# Fitting a minibinder to the helix and loops of BgtE-40011

A surface that mixes charged and greasy side chains poses a chemical problem: a binder must cover the nonpolar parts without stranding a charge away from water or a partner. BgtE-40011, from the powdery mildew fungus Blumeria graminis, presented such a site, with acidic, basic and hydrophobic residues sharing a helix beside strands and loops. Every structure and effect on binding described here came from prediction, so each is presumably a reasonable guess, and none was measured.

Target sequence: MISRLSSLSIFLGLFISESAARYVCPSTKAFSDYMVGSRADEIYALGERLDSQRGGQSEYGGIKFIGSKDSGYFAFEGSFDPQEKSKIYRVQVVYSTKKTYLIEITHFRGGKTTNTCDGP

Starting binder, 94 residues: MSKFLRFLNSEPFLEAVESLPPSDPEKDLEFIRMFLEYGYVLSVPFQLRRAINASKKDPEVRRELKRILRRAARNHPENREVYEAILEQLDELD

Predicted starting complex, target first:
């Protein structure tokens, strides 16, 4: 009885969090704070470890390194990819503040557009 | 071996996983189930690694992860190689 309520509460908590969007993209797609924030923590942890190993490369081990510590802006960017054909989602996390941006990339014939989703 | 499987086993990724706070295996499994229902395996590498690790010591986690992966392999053939490789590892733990 208690374990079933706990399992149901966990499941409903995940479902409710996903329906309570904190990131809204220009395409009107929306994502929960939990989904984007969890990915941001993962990207940050991975980016920190790869920074010393990348040898100055701007992309290494699935992380794109934006800017530099010398330029006053340095961020890790990684995939947040639900495998939609026309749209790719990436998460960018600022190194110094952990400020997180969700980026929507829409592909067309002849190009692409890149937009930062509205978020907290 | 697929690029995703090589990533799951890479030292920097494993170190990143170990640097994060412990997670509840039930929550990791629910996350995996939700994403793999749509075939989004590339979105859940951290949850997969944590669930695989937990399954080594908990047969109930192992059984449920296998169930999720078998369903994903049936329903989403584009990443079947990944699901079957992980299933093979889990079967060796039995």
């Amino acid at each position: 009885m208690i374990s079933r309520l706990s399992s149901l509460s966990i499941f409903l908590g995940l479902f409710i969090s996903e329906s309570a969007a904190r990131y809204v993209c220009p395409s009107t797609k929306a994502f929960s704070d939990y989904m984007v924030g969890s990915r941001a923590d993962e990207i940050y942890a991975l980016g920190e470890r790869l920074d010393s190993q990348r040898g100055g490369q701007s992309e290494y081990g699935g992380i794109k390194f934006i800017g530099s510590k010398d330029s006053g802006y340095f961020a890790f960017e990684g995939s947040f990819d639900p495998q939609e054909k026309s749209k790719i989602y990436r998460v960018q996390v600022v190194y110094s503040t952990k400020k997180t941006y969700l980026i929507e990339i829409t592909h067309f014939r002849g190009g692409k557009t890149t937009n930062t989703c509205d978020g907290p | 071996m697929s690029k995703f499987l090589r990533f799951l086993n890479s030292e920097p990724f494993l170190e990143a996983v170990e640097s994060l706070p412990p997670s509840d295996p039930e929550k990791d499994l629910e996350f995996i189930r939700m994403f793999l229902e749509y075939g989004y395996v590339l979105s859940v590498p951290f949850q997969l690694r944590r669930a695989i690790n937990a399954s080594k010591k908990d047969p109930e986690v192992r059984r449920e992860l296998k169930r999720i992966l078998r369903r994903a392999a049936r329903n989403h053939p584009e990443n079947r190689e990944v699901y079957e490789a992980i299933l093979e590892q889990l079967d060796e733990l039995d």

Each mutant was made from the running best and compared with it. Replacements always refer to the binder.

## The target's helix and its surroundings

The first mutant combined Gly39Gln and Phe46Leu, and its modelled interaction was far weaker. The binder's Phe46, in its fourth helix, had rested against the target's Glu42, while its loop residue Gly39 had no steady partner. The mutant could not be docked with confidence. Leucine offers less surface than an aromatic ring, and glutamine cannot adopt every backbone shape that glycine can, so either could have been responsible.

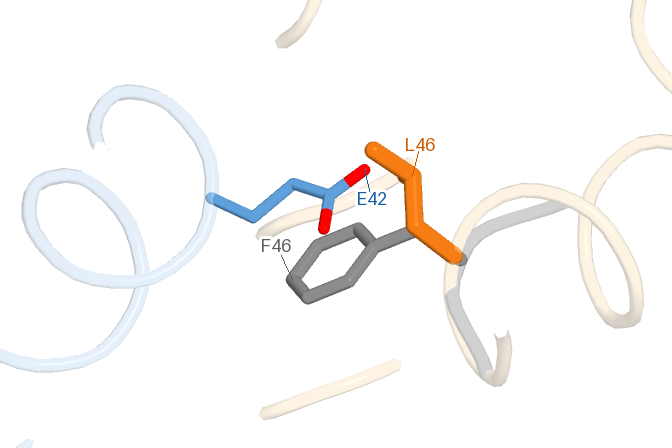
Phe46Leu overlaid on the earlier pose beside target Glu42, with the old side chain gray, the new one orange and target residues blue. Dashes in these pictures mark polar contacts in a single prediction; the text follows the consensus of the predictions, so the two can differ.

Phe13Tyr with Phe35Tyr also weakened the modelled interaction greatly. The binder's Phe13, in its second helix, had only grazed target Leu46, and its Phe35, in the third, had no consistent contact. No reliable pose emerged. A buried hydroxyl needs a hydrogen-bond partner, which might have been the difficulty, but the contacts did not explain the loss.

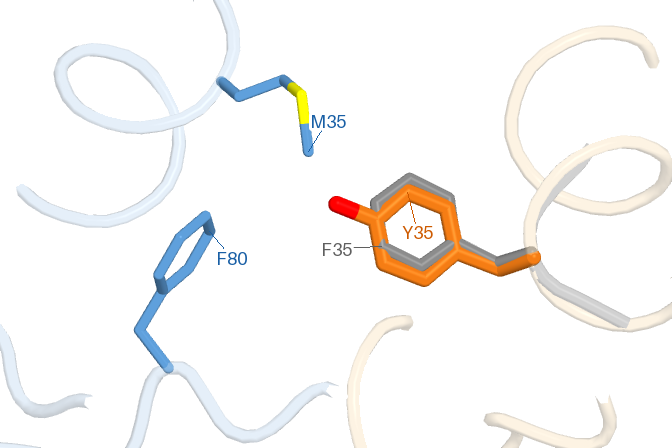
Phe35Tyr overlaid on the earlier pose, with target Met35 and Phe80.

Next came Lys27Gly and Phe46Trp, which left the modelled interaction much weaker. The binder's Lys27 had brushed target Tyr34, and this mutant's placement was again uncertain. Glycine may have loosened the third helix, or tryptophan may have been too bulky against target Glu42.

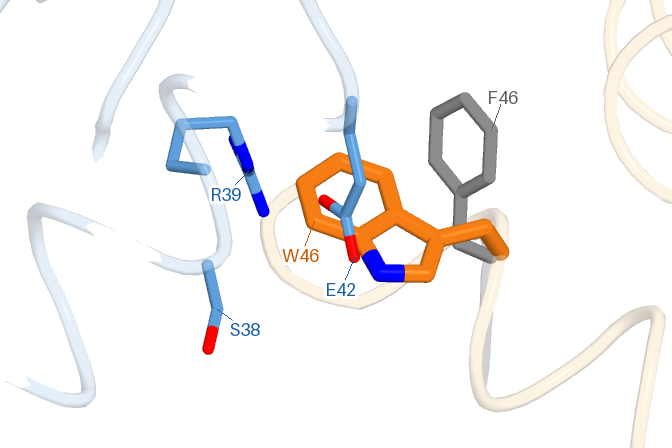
Phe46Trp overlaid on the earlier pose, with target Ser38, Arg39 and Glu42.

With Leu20Trp and Phe46Asn, the modelled interaction fell steeply. The binder's loop residue Leu20 had lain across target Asp41, Glu42 and Ala45, and no dependable arrangement survived. Tryptophan may have crowded that spot, while asparagine gave up the ring that had covered target Glu42. Charged side chains have carbon stems on which nonpolar groups can pack.

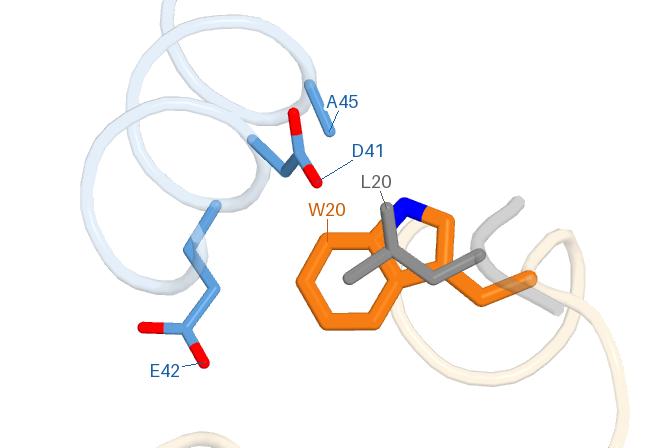
Leu20Trp overlaid on the earlier pose, with target Asp41, Glu42 and Ala45.

Ala16Gly and Asp24Glu together produced a much weaker modelled interaction. The methyl group of the binder's Ala16, in the second helix, had sat against target Ala45 and Leu46, whereas its loop residue Asp24 had no stable contact. The mutant found no convincing position. Glycine removes the methyl and favors helices less, a plausible but unisolated cause.

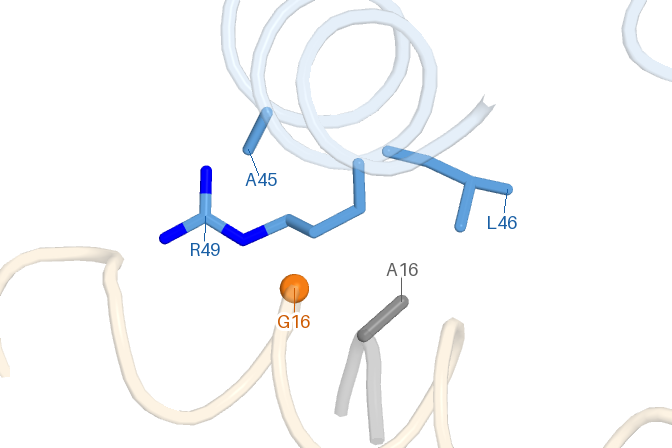
Ala16Gly, with target Ala45, Leu46 and Arg49.

When Ala16Gly was paired with Lys27Ala, the modelled interaction weakened, though less severely. The binder shifted, its Gly16 merely skimming target Ala45 and Arg49. Its Ala27 traded a faint contact with target Tyr34 for one with Ile10, and its Pro12 reached target Arg49. Both glycine mutants had now lost ground, suggesting that the methyl mattered. The starting design remained the running best.

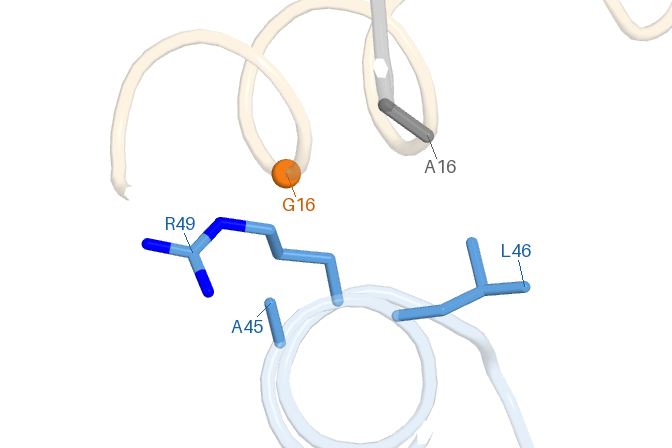
Ala16Gly from the mutant with Lys27Ala, beside target Ala45, Leu46 and Arg49.

## The binder's second helix and loops

Phe13Met and Leu20Met made the modelled interaction stronger. Both methionines kept their predecessors' neighbors on the target: Met13 grazed Leu46, and Met20 covered Asp41, Glu42 and Ala45. The pose moved, however. The binder's Phe7 met target Ile63, its Phe46 met target Leu46, and its Ser43 hydrogen-bonded to the backbone of target Ser79. Flexible methionine may have eased this resettling, though neither replacement could be credited alone. This mutant became the running best.

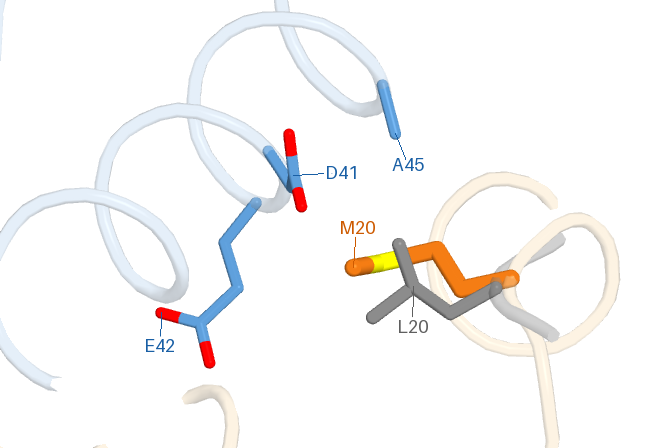
Leu20Met, with target Asp41, Glu42 and Ala45.

Pro12Glu with the reversion Met20Leu sharply weakened the modelled interaction. The binder's Glu12, in the second helix, lay on target Leu50 as proline had, and its Leu20 kept methionine's partners. But the pose shifted, and the binder's Phe7 lost target Ile63. A carboxylate beside leucine was plausibly a poorer match than proline's nonpolar ring.

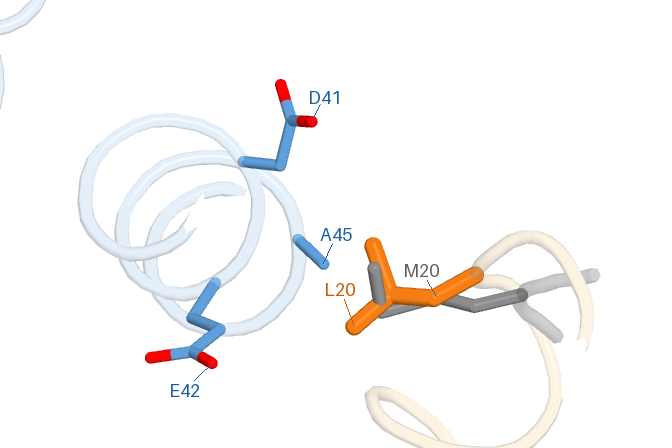
Met20Leu, with the old binder overlaid on the new pose beside target Asp41, Glu42 and Ala45.

Combining Met20Leu with Leu42Glu gave a stronger modelled interaction. Position 20 again kept its contacts. The binder's loop residue Leu42 had lightly touched target Gly62, Ile63 and Phe76, whereas the glutamate had no lasting partner and may have been more comfortable in water. The binder's Glu30 gained target Leu14, and its Phe7 lost target Ile63. Since the reversion and that lost contact were tolerated here, Pro12Glu was the likelier cause of the previous decline. Both replacements joined Met13 in the running best.

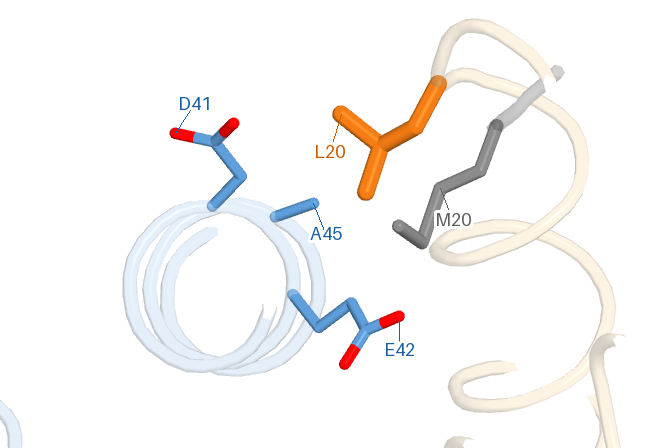
Met20Leu from the mutant with Leu42Glu, beside target Asp41, Glu42 and Ala45.

## The target's Pro82 loop and charged side chains

The modelled interaction became far weaker with Phe35Leu and Arg50Glu. By now, the binder's Phe35 lay against target Ser79, Phe80 and Pro82, and its Arg50, in the fourth helix, formed a salt bridge with target Glu42. The mutant had no trustworthy pose. Reversing the charge probably exchanged attraction for repulsion, and leucine may have covered the loop less well.

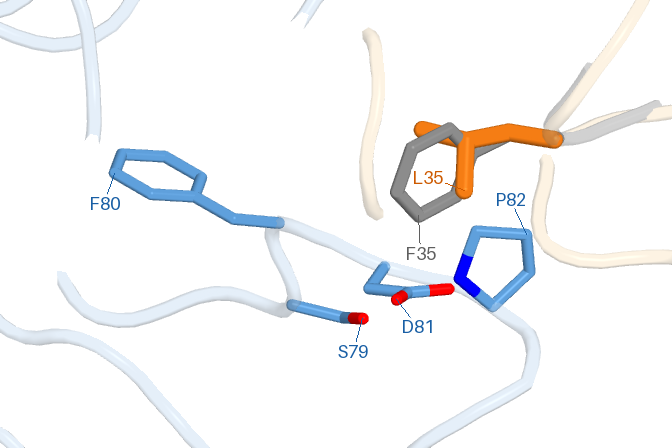
Phe35Leu overlaid on the earlier pose, with target Ser79, Phe80, Asp81 and Pro82.

Glu30Asp and Phe35Trp brought a large drop in the modelled interaction. In the binder's third helix, the shorter Asp30 lost target Leu14. Its Trp35 retained phenylalanine's partners and added target Asp81, so touching more residues did not guarantee a gain. The bigger ring may have fitted awkwardly, or aspartate may have destabilized the helix.

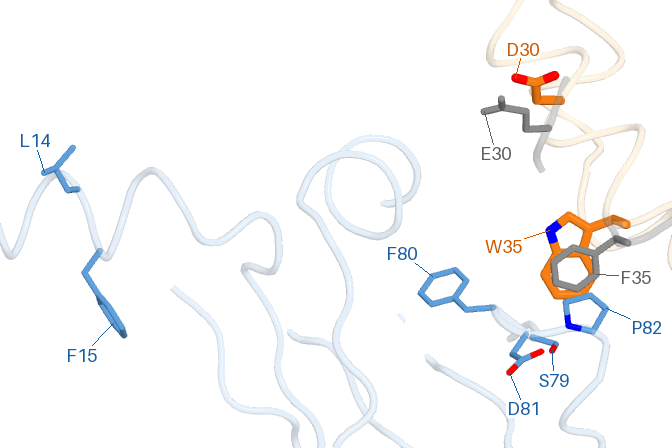
Phe35Trp and Glu30Asp, with target Leu14, Phe15, Ser79, Phe80, Asp81 and Pro82.

Val44Asn and Gln47Glu strengthened the modelled interaction. The binder's loop residue Val44 had lacked a steady contact, and its Gln47, in the fourth helix, had only brushed target Arg39. Now Asn44 hydrogen-bonded to that arginine and Glu47 formed a salt bridge with it. Arginine can donate several hydrogen bonds, so these oxygen-bearing partners probably suited it, although their contributions were not separated. The binder's Asp24 also packed against target Tyr34 and made a backbone hydrogen bond to it, its Phe31 gained target Phe80, and its Glu30 left target Leu14. Both replacements were carried into the running best.

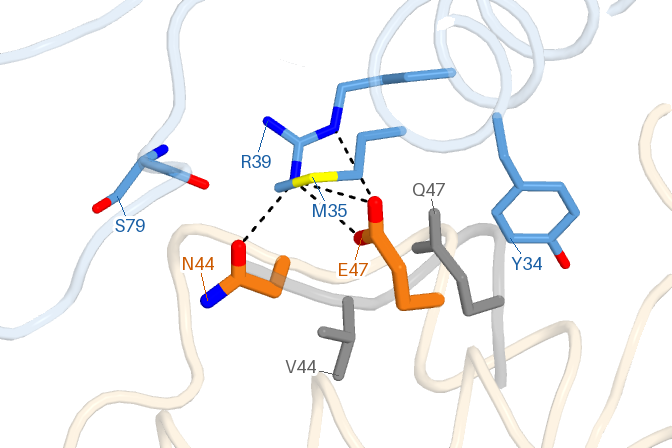
Gln47Glu and Val44Asn, with target Tyr34, Met35, Arg39 and Ser79.

## Along the target's helix, from Tyr34 to Leu46

After Phe7Ile and Arg50Pro, the modelled interaction was greatly weakened. The binder's Phe7, in its first helix, had covered target Leu46, Gly61 and Gly62, and its Arg50 had both packed and paired with target Glu42. The mutant could not be placed reliably. Isoleucine lacks a flat face to lay over glycines, while proline removes the charge and tends to break helices.

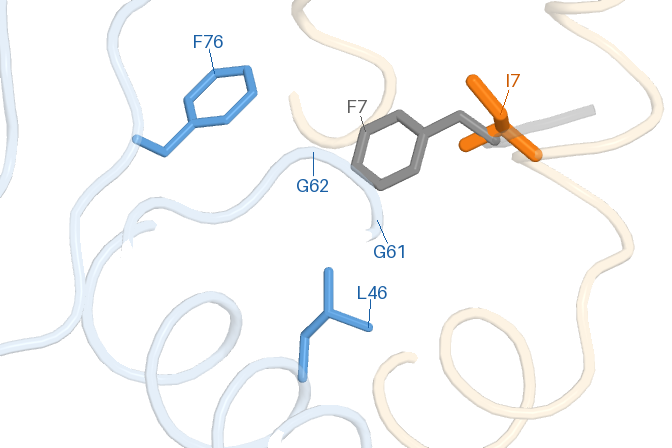
Phe7Ile overlaid on the earlier pose, with target Leu46, Gly61, Gly62 and Phe76.

Val17Glu with Phe31Glu made the modelled interaction far weaker. The binder's Val17, in the second helix, had packed against target Glu42, and its replacement put like charges close together. Its Phe31 had rested on target Met35 and Phe80, but Glu31 scarcely reached Met35. The binder's Arg50 also stopped packing on target Glu42. Repulsion and lost hydrophobic cover apparently outweighed new contacts with target Tyr60 and Ser79.

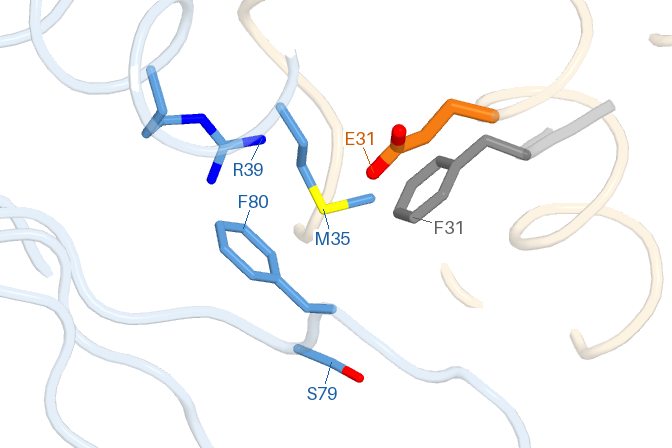
Phe31Glu, with target Met35, Arg39, Ser79 and Phe80.

A much weaker modelled interaction followed Ala16Ile and Phe46Tyr. The binder's Ala16 had fitted against target Ala45 and Leu46, and its Phe46 had nestled among target Arg39, Glu42, Ile43, Leu46 and Phe76. No credible pose remained. Both replacements added bulk, and perhaps neither the branched chain nor the hydroxyl had room.

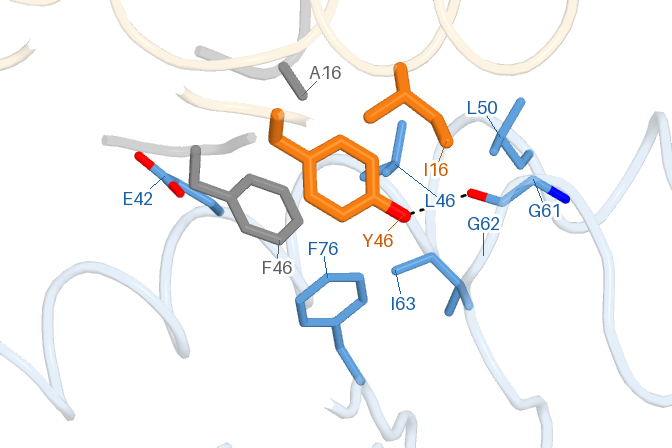
Phe46Tyr and Ala16Ile, with target Glu42, Leu46, Leu50, Gly61, Gly62, Ile63 and Phe76.

Val17Lys and Asp28Met weakened the modelled interaction severely, leaving the pose uncertain. Methionine could not reproduce the hydrogen bond from the binder's Asp28, in the third helix, to target Tyr34. Lysine might have attracted target Glu42, but neither charge had fared well at position 17, hinting that valine's compact shape mattered.

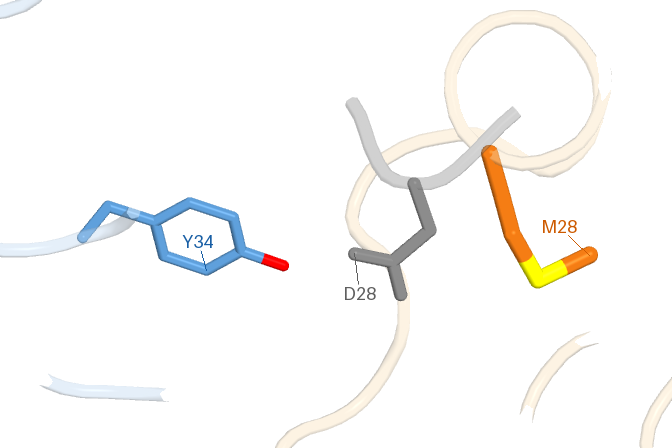
Asp28Met, with target Tyr34.

## What this surface wants

The best design overall carried Phe13Met, Leu42Glu, Val44Asn and Gln47Glu, with Leu20 restored. Its modelled interaction was far stronger than the starting design's, and its interface was predicted with confidence.

Final sequence: MSKFLRFLNSEPMLEAVESLPPSDPEKDLEFIRMFLEYGYVESNPFELRRAINASKKDPEVRRELKRILRRAARNHPENREVYEAILEQLDELD

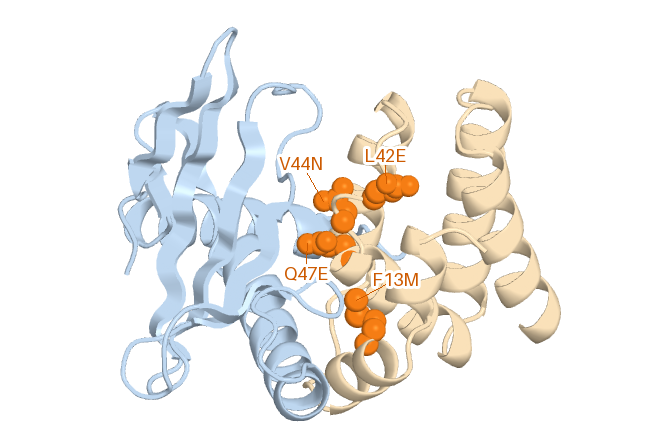
The final complex, with the target pale blue, the binder pale orange and side chains differing from the start as orange spheres.

The predictions favored closely sized nonpolar side chains along the target's helix. The binder's Phe46 sat centrally among target Arg39, Glu42, Ile43, Leu46 and Phe76, and every mutant that replaced it was predicted to bind far more weakly. Also favored were the binder's Phe7 over target Leu46 and the glycines, its Pro12 on target Leu50, its small Ala16 and Val17, and leucine or methionine at position 20. Its Phe31 and Phe35 covered target Met35 and the loop around Phe80 and Pro82.

The predictions also favored specific polar partners: the binder's Asn44 and Glu47 for target Arg39, its Arg50 for target Glu42, and its Asp28 for target Tyr34. They disfavored acids beside target Glu42, charges on hydrophobic patches, resized aromatic rings, and new glycines or prolines within helices. Because replacements came in pairs, these preferences for individual positions remain inferences.